Nanobody substitutions against an ArnR1-like winged helix-turn-helix protein

The target was an ArnR1-like winged helix-turn-helix domain-containing protein from Aquificales, or possibly one domain of it: MEKVDKQINALILKFLDKMGNEGLTIAFIEGLLYDWHLFPDRHHLMNVNIRYLVNKHYIEPKSNHPILDDAMKFRITPKGKALLKKEFIDANIDLEI

The starting binder was a nanobody of 122 residues: QVQLQESGGGLVQPGGSLTLSCAASGYTSSPIVMGWFRQAPGKENEGVAAIIPEFGDTTYADSVKGRFTISRDNAKDTVYLRMNSLKPEDTAIYYCASKVFDSSGGRFSDYWGQGTQVTVSS

In silico complex, binder last:
């Protein structure tokens, strides 16, 4: 996984942690990342990052819909919060301050 | 009402340094991101640097990485942009901006300063 993707993974977790159970859609998270023109606007980037975070159970969809899409809200899990607290390490999540 | 006020802009020679300041007041909720944008004549507004106040994480545009440093004074609601090794292509109006989440309405609000001119000219 590219270094920028590891940083984006961490930002996604931090934004979702701030939102708690309300969560955010993928489309909204992309807006937060790209409104500042600091990251490339790539749909593949979000598909890679969101799928990794879901597969690791750091985030979960708020609905039981079987297909991930940009309108679905996601929220951070207790495992994702534990990662943010540095209770364990994931090489694909760059928590550097 | 939220107010952002930039200062520290001016004329500087190539290779020089400036530090921009952004004093903020009137927040009812902590901003989720604060930072600097710039707009050169005839170009679109672009993000320069951002900081996430809760975590201290910073991000930079590739064109300024290694030359610019964003920081925040936790006690004063002030964000700084220290600009080193300035180039003519850094000439722009620099805007302080913040994004605040209003949980009561489930909405984000964006706040912008008036801008400060930075001119890099030999």
């Amino acid at each position: 996984m590219e270094k920028v993707d590891k940083q984006i993974n961490a930002l996604i977790l931090k934004f979702l942690d701030k939102m708690g159970n309300e969560g955010l859609t993928i489309a909204f998270i992309e807006g937060l990342l790209y409104d500042w023109h600091l990251f490339p606007d790539r749909h593949h980037l979000m598909n890679v990052n969101i799928r990794y975070l879901v597969n690791k159970h750091y985030i979960e969809p708020k609905s039981n819909h079987p297909i991930l899409d940009d309108a679905m809200k996601f929220r951070i899990t207790p495992k994702g919060k534990a990662l943010l607290k540095k209770e364990f390490i994931d090489a694909n999540i760059d928590l550097e301050i | 009402q939220v107010q952002l006020q930039e200062s520290g802009g001016g004329l500087v020679q190539p290779g020089g340094s400036l530090t921009l300041s952004c004093a903020a007041s009137g927040y009812t909720s902590s901003p989720i991101v604060m930072g600097w944008f710039r707009q050169a004549p005839g170009k679109e507004n672009e993000g320069v640097a951002a900081i996430i106040p809760e975590f201290g994480d910073t991000t930079y545009a590739d064109s300024v990485k290694g030359r610019f440093t964003i920081s925040r004074d936790n006690a004063k609601d002030t964000v700084y942009l220290r600009m080193n090794s300035l180039k003519p292509e850094d000439t722009a109006i620099y805007y302080c901006a913040s994004k605040v989440f209003d949980s009561s309405g489930g909405r984000f609000s964006d706040y912008w300063g008036q801008g400060t001119q930075v001119t890099v000219s030999s």

The site comprised the target's helical residues Gln7, Leu11, Lys14, Phe15, Lys18, Met19, Phe28, Gly31, Leu32, Leu33, Asp35 and Trp36, with Leu38, Phe39 and Ile97 in loops. Numbering is sequential along each chain and follows no antibody scheme. All structures and outcomes here were computed, and none was tested experimentally. The starting nanobody could not be placed reliably on the target.

Glu54→Trp and Asp57→Thr, both in the binder's CDR2, together ranked better than the start. The nanobody now took a defined position, with Trp54 against target Phe15 and Lys18, and Thr57 against target Leu11. Trading two carboxylates for an indole and a small neutral side chain probably suited this largely nonpolar patch, though neither was tested alone. This became the working design.

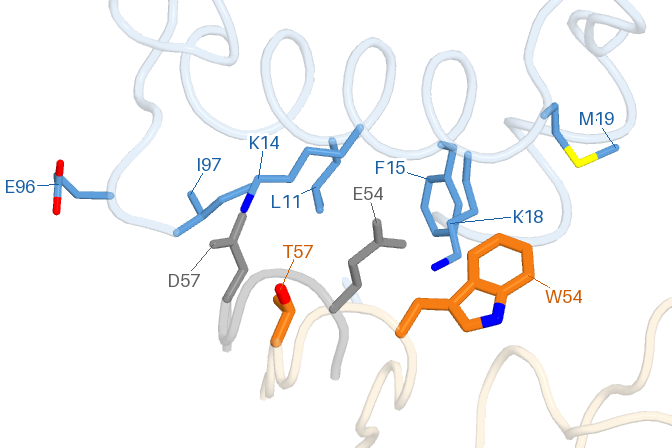
Glu54→Trp and Asp57→Thr near target Leu11, Phe15 and Lys18, with old side chains in gray, new ones in orange and target residues in blue. Only one of the repeated predictions is pictured each time, with dashes for its possible hydrogen bonds; the discussion ignores those that don't recur across predictions.

Val33→Glu in CDR1 with Phe108→Ile in CDR3 was predicted to destabilize the complex severely. Val33 had touched target Trp36, and Phe108 had covered target Phe28 and Leu32; the variant had no dependable placement and was dropped. Burying a charge beside Trp36 was a plausible cause, but the isoleucine may have contributed.

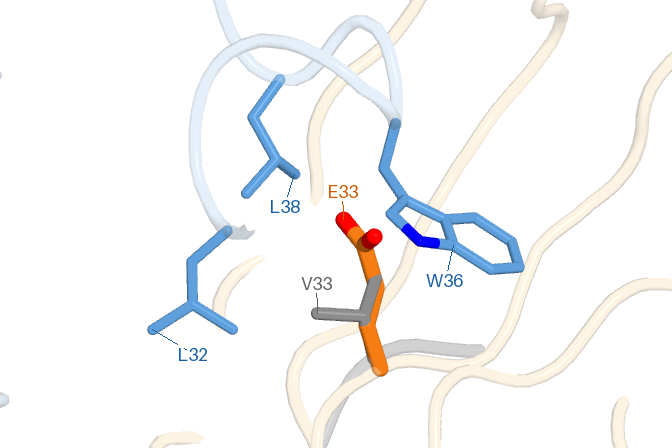
Val33→Glu overlaid on the earlier design's pose, with target Leu32, Trp36 and Leu38.

Val33→Ile with Ala50→Met in CDR2 was predicted to strengthen binding, and both were kept. Ile33 retained target Trp36 and also reached Leu32, while Met50 added Trp36 to the alanine's contact with target Leu38. Together, the larger nonpolar side chains seemed to fill space around the tryptophan.

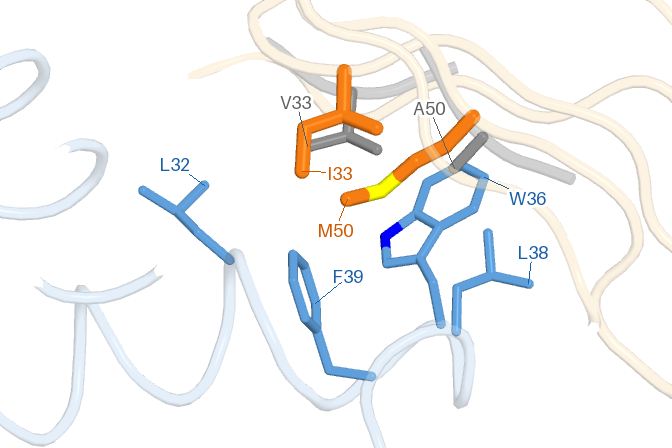
Val33→Ile and Ala50→Met with target Leu32, Trp36, Leu38 and Phe39.

Phe108→Leu left the ranking about the same. Leucine met target Phe28 and Leu32 as the ring had, suggesting that aromaticity was dispensable here. The working design retained Phe108.

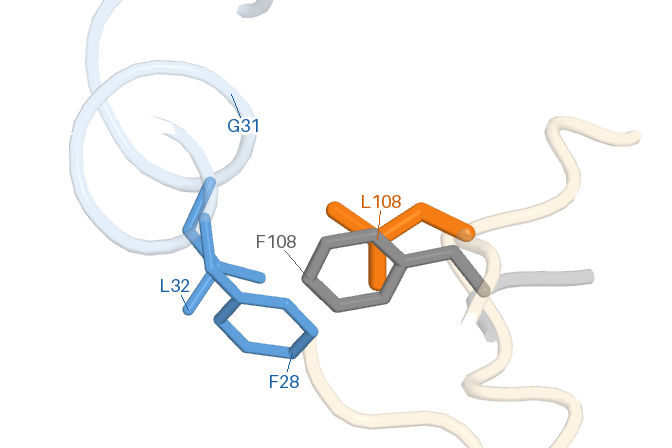
Phe108→Leu beside target Phe28, Gly31 and Leu32.

Phe55→Tyr in CDR2 with Ala97→Pro at the base of CDR3 ranked far worse and was discarded. Phe55 had rested on target Lys14 and Phe15, and binder Ala97 on target Trp36, but the new complex was too uncertain to assign contacts. Proline could have disturbed its strand by removing a backbone hydrogen-bond donor, or the tyrosine hydroxyl could have fitted poorly.

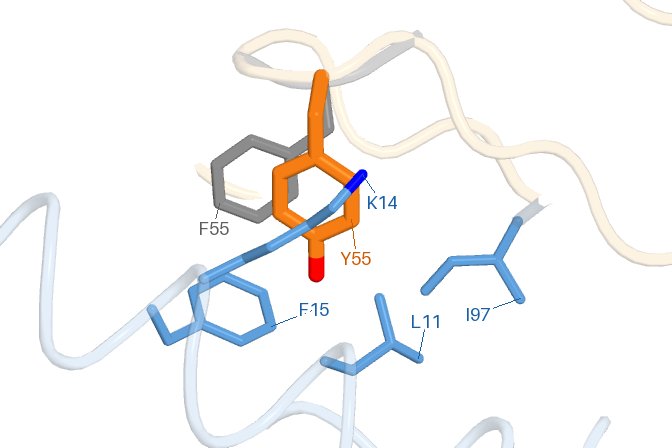
Phe55→Tyr superimposed on the earlier design's pose, with target Leu11, Lys14, Phe15 and Ile97.

Thr59→Phe in CDR2 with Ala97→Leu was predicted to stabilize the complex. Whereas Thr59 had touched target Leu38, Phe59 lay against Gln7, Leu11 and Phe39. Binder Leu97 stayed on target Trp36, and binder Ile52 gained contact with target Leu11. Broader nonpolar coverage was a likely explanation for the pair's effect, and both entered the working design.

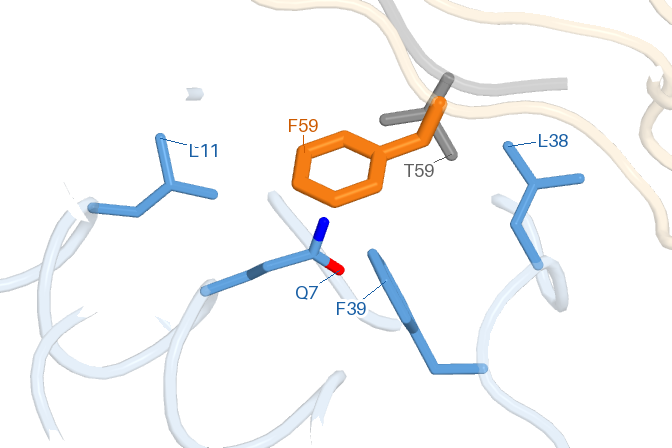
Thr59→Phe among target Gln7, Leu11, Leu38 and Phe39.

Phe55→Leu with Lys99→Arg in CDR3 ranked worse and was not kept. Leu55 held target Lys14 but lost Phe15. Arg99 preserved the salt bridge to target Asp35 and hydrogen-bonded to the Gly31 backbone, but gave up the lysine's packing against Leu32 and Trp36. Elsewhere, Trp54 reached target Lys14 and Thr57 hydrogen-bonded to the backbone of target Ile97, while Met50, Ile52 and Phe59 lost target Phe39, Leu11 and Gln7, respectively. The new contacts apparently did not repay the lost packing.

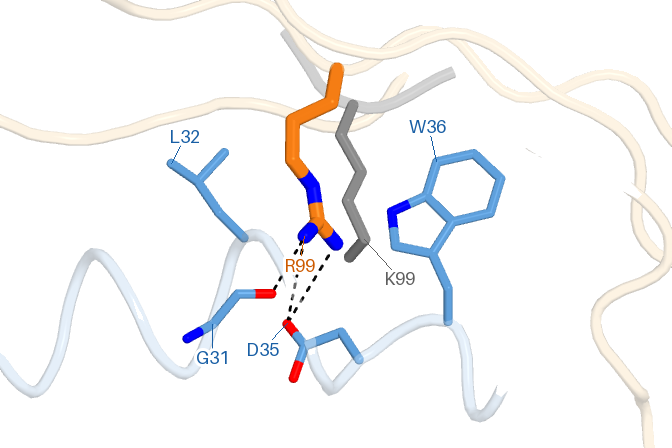
Lys99→Arg with target Gly31, Leu32, Asp35 and Trp36.

Ile52→Leu in CDR2 was predicted to weaken binding greatly, so Ile52 stayed. Leucine still touched target Leu11 and Phe15 and even added Lys14, so the contacts did not explain the result. Isoleucine's branching near the backbone may have helped shape the loop.

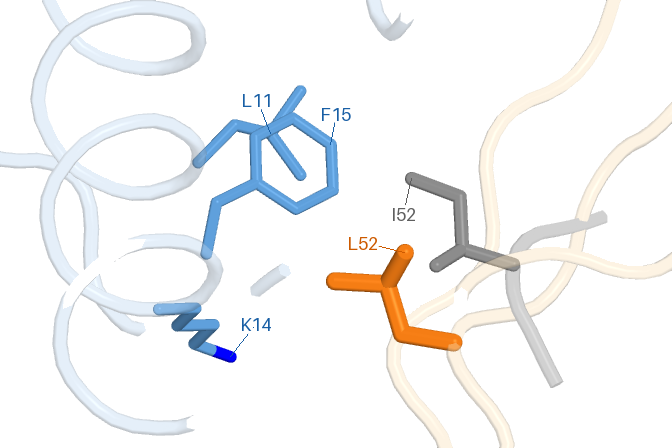
Ile52→Leu beside target Leu11, Lys14 and Phe15.

Phe108→Leu, tried on the updated working design, made no appreciable difference. Leucine kept target Phe28 and Leu32 and lost the ring's contact with Gly31, which seemed to matter little. Phe108 remained.

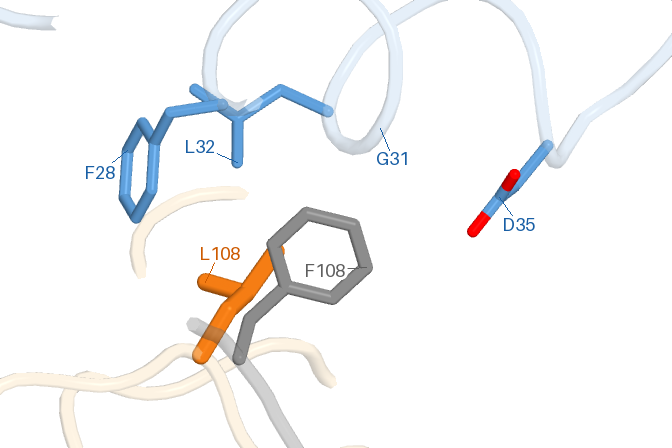
Phe108→Leu with target Phe28, Gly31, Leu32 and Asp35.

Phe101→Leu in CDR3 ranked better and was carried forward. Both side chains lay against target Phe28, leaving no obvious explanation in the contacts. The smaller leucine may simply have fitted more easily beside that ring.

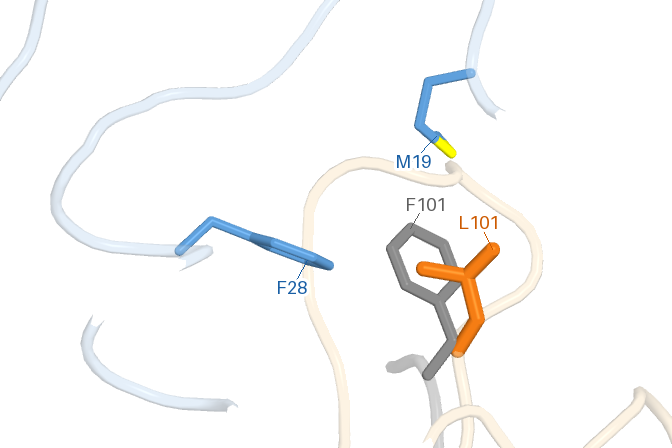
Phe101→Leu near target Met19 and Phe28.

Pro53→Leu in CDR2 was predicted to strengthen binding and joined the working design. Neither residue touched the target consistently, but neighboring Trp54 gained target Met19, while binder Ile32 lost target Phe15. The benefit was probably indirect, perhaps because removing proline's backbone constraint let the loop settle differently.

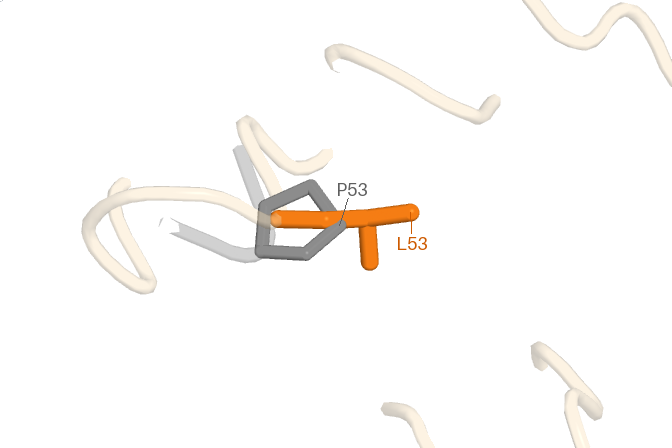
Pro53→Leu, with no target residue near enough to be drawn.

Phe55→Ser ranked far worse and was rejected. Without the ring that had lain on target Lys14 and Phe15, the nanobody no longer had a well-defined position. Serine was presumably too small and polar to cover that surface.

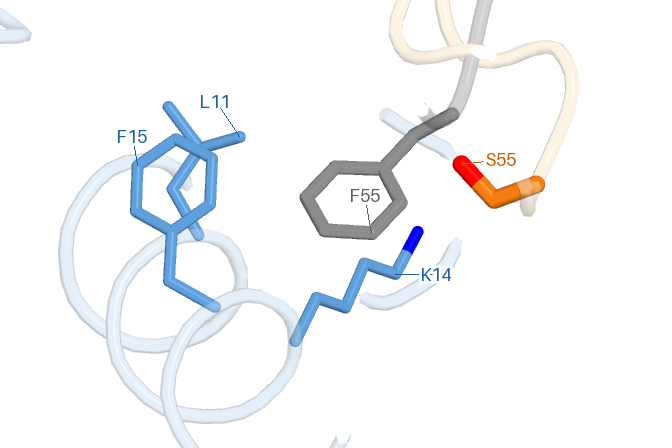
Phe55→Ser with target Leu11, Lys14 and Phe15.

Phe55→Gln was predicted to destabilize the complex sharply, and Phe55 stayed. The binding arrangement again became uncertain. Although longer than serine, glutamine ends in a polar amide, which seemed a poor replacement for a phenyl ring against target Phe15 and Lys14.

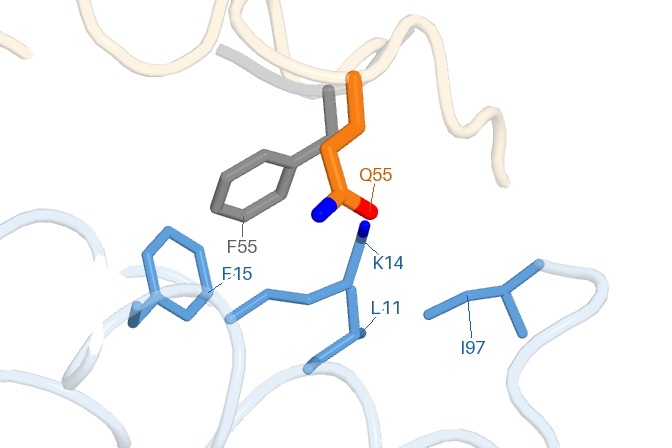
Phe55→Gln laid over the earlier design's pose, with target Leu11, Lys14, Phe15 and Ile97.

Ser104→Asp in CDR3 ranked level with the working design and was not adopted. Neither residue made lasting contact with the target, which probably explained why the added charge mattered so little.

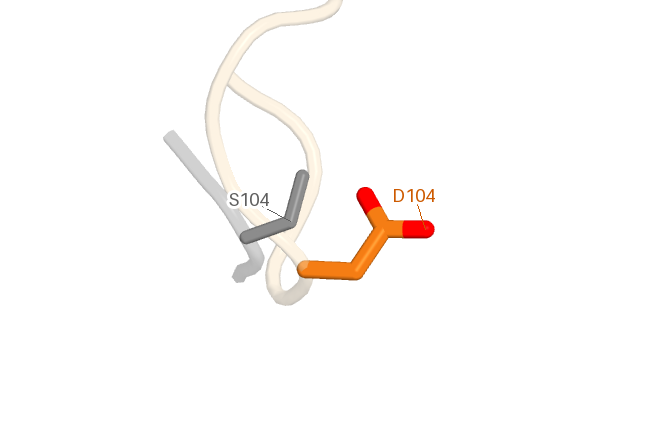
Ser104→Asp, with no target residue within drawing distance.

Phe55→Tyr with Phe108→Trp ranked far worse, and neither was kept. Tyr55 touched target Leu11 and Lys14 and hydrogen-bonded to the Lys14 backbone, but lost Phe15. Trp108 met the same residues as Phe108. Binder Phe59 gained target Gln7, while Trp54 lost target Met19 and Lys99 lost a hydrogen bond to the target's Gly31 backbone. The loss of Phe15 echoed the Leu55 design, although the bulkier Trp108 could also have been responsible.

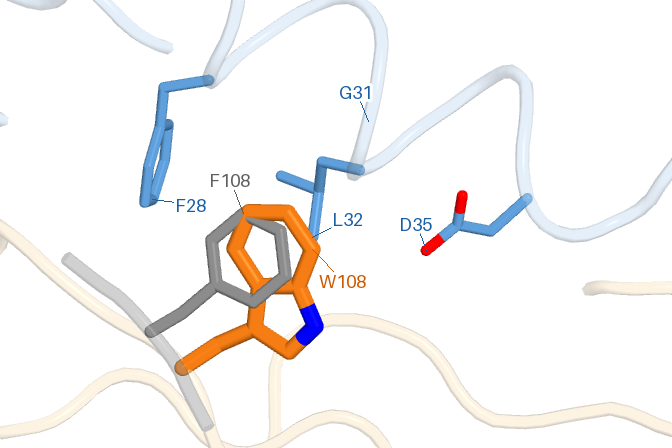
Phe108→Trp beside target Phe28, Gly31, Leu32 and Asp35.

Ile32→Tyr in CDR1 with Phe108→Leu was predicted to weaken binding greatly and was set aside. Binder Ile32 had touched target Phe28 and Leu32, whereas tyrosine kept only Leu32. Leu108 lost target Gly31, and Lys99 lost both its hydrogen bond to Gly31 and its packing against Leu32. Since Phe108→Leu alone had been neutral in earlier designs, the large, partly polar tyrosine was the likelier cause.

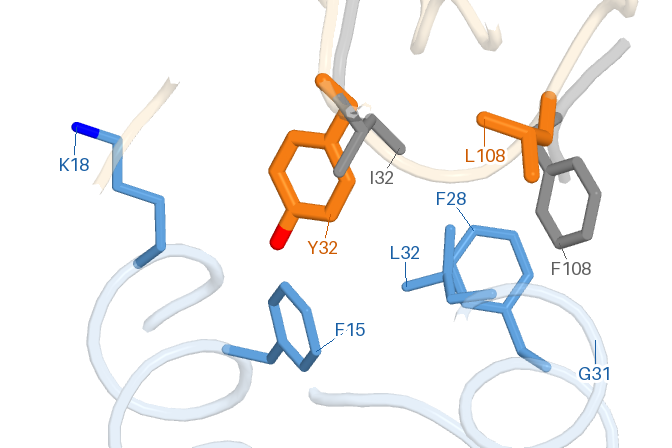
Ile32→Tyr and Phe108→Leu with target Phe15, Phe28, Gly31 and Leu32.

The best design overall carried Val33→Ile, Ala50→Met, Pro53→Leu, Glu54→Trp, Asp57→Thr, Thr59→Phe, Ala97→Leu and Phe101→Leu. It ranked far better than the start, and its interface was predicted with confidence. Its sequence was: QVQLQESGGGLVQPGGSLTLSCAASGYTSSPIIMGWFRQAPGKENEGVAMIILWFGTTFYADSVKGRFTISRDNAKDTVYLRMNSLKPEDTAIYYCLSKVLDSSGGRFSDYWGQGTQVTVSS

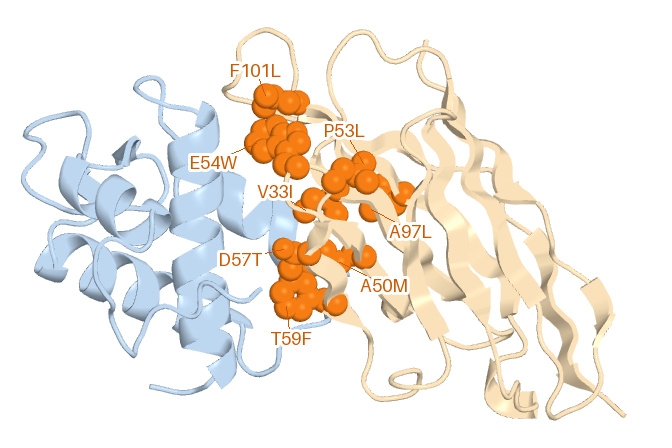
The whole final complex, with the target in pale blue, the binder in pale orange and side chains that differ from the start as orange spheres.

The predictions favored a broad nonpolar binder face. In CDR2, Ile52, Trp54, Phe55 and Phe59 covered the target helix bearing Leu11 and Phe15, with Thr57 against target Ile97 and leucine preferred over proline at position 53. Binder Ile33, Met50, Leu97 and framework Phe37 surrounded target Trp36. Binder Ile32, Leu101 and Phe108 covered target Phe28, and leucine served about equally well at position 108. Lys99 supplied the polar anchor, combining nonpolar packing with a salt bridge to target Asp35 and a hydrogen bond to the Gly31 backbone. Binder Asp110 sat near the like charge of Asp35, a possible liability that went untested.

The predictions most clearly disfavored polar replacements for Phe55 and leucine at position 52; indeed, every design that replaced Phe55 ranked lower. Binder Tyr32, Glu33, Pro97, Arg99, Ile108 and Trp108 also warranted caution, though each was seen only alongside another substitution.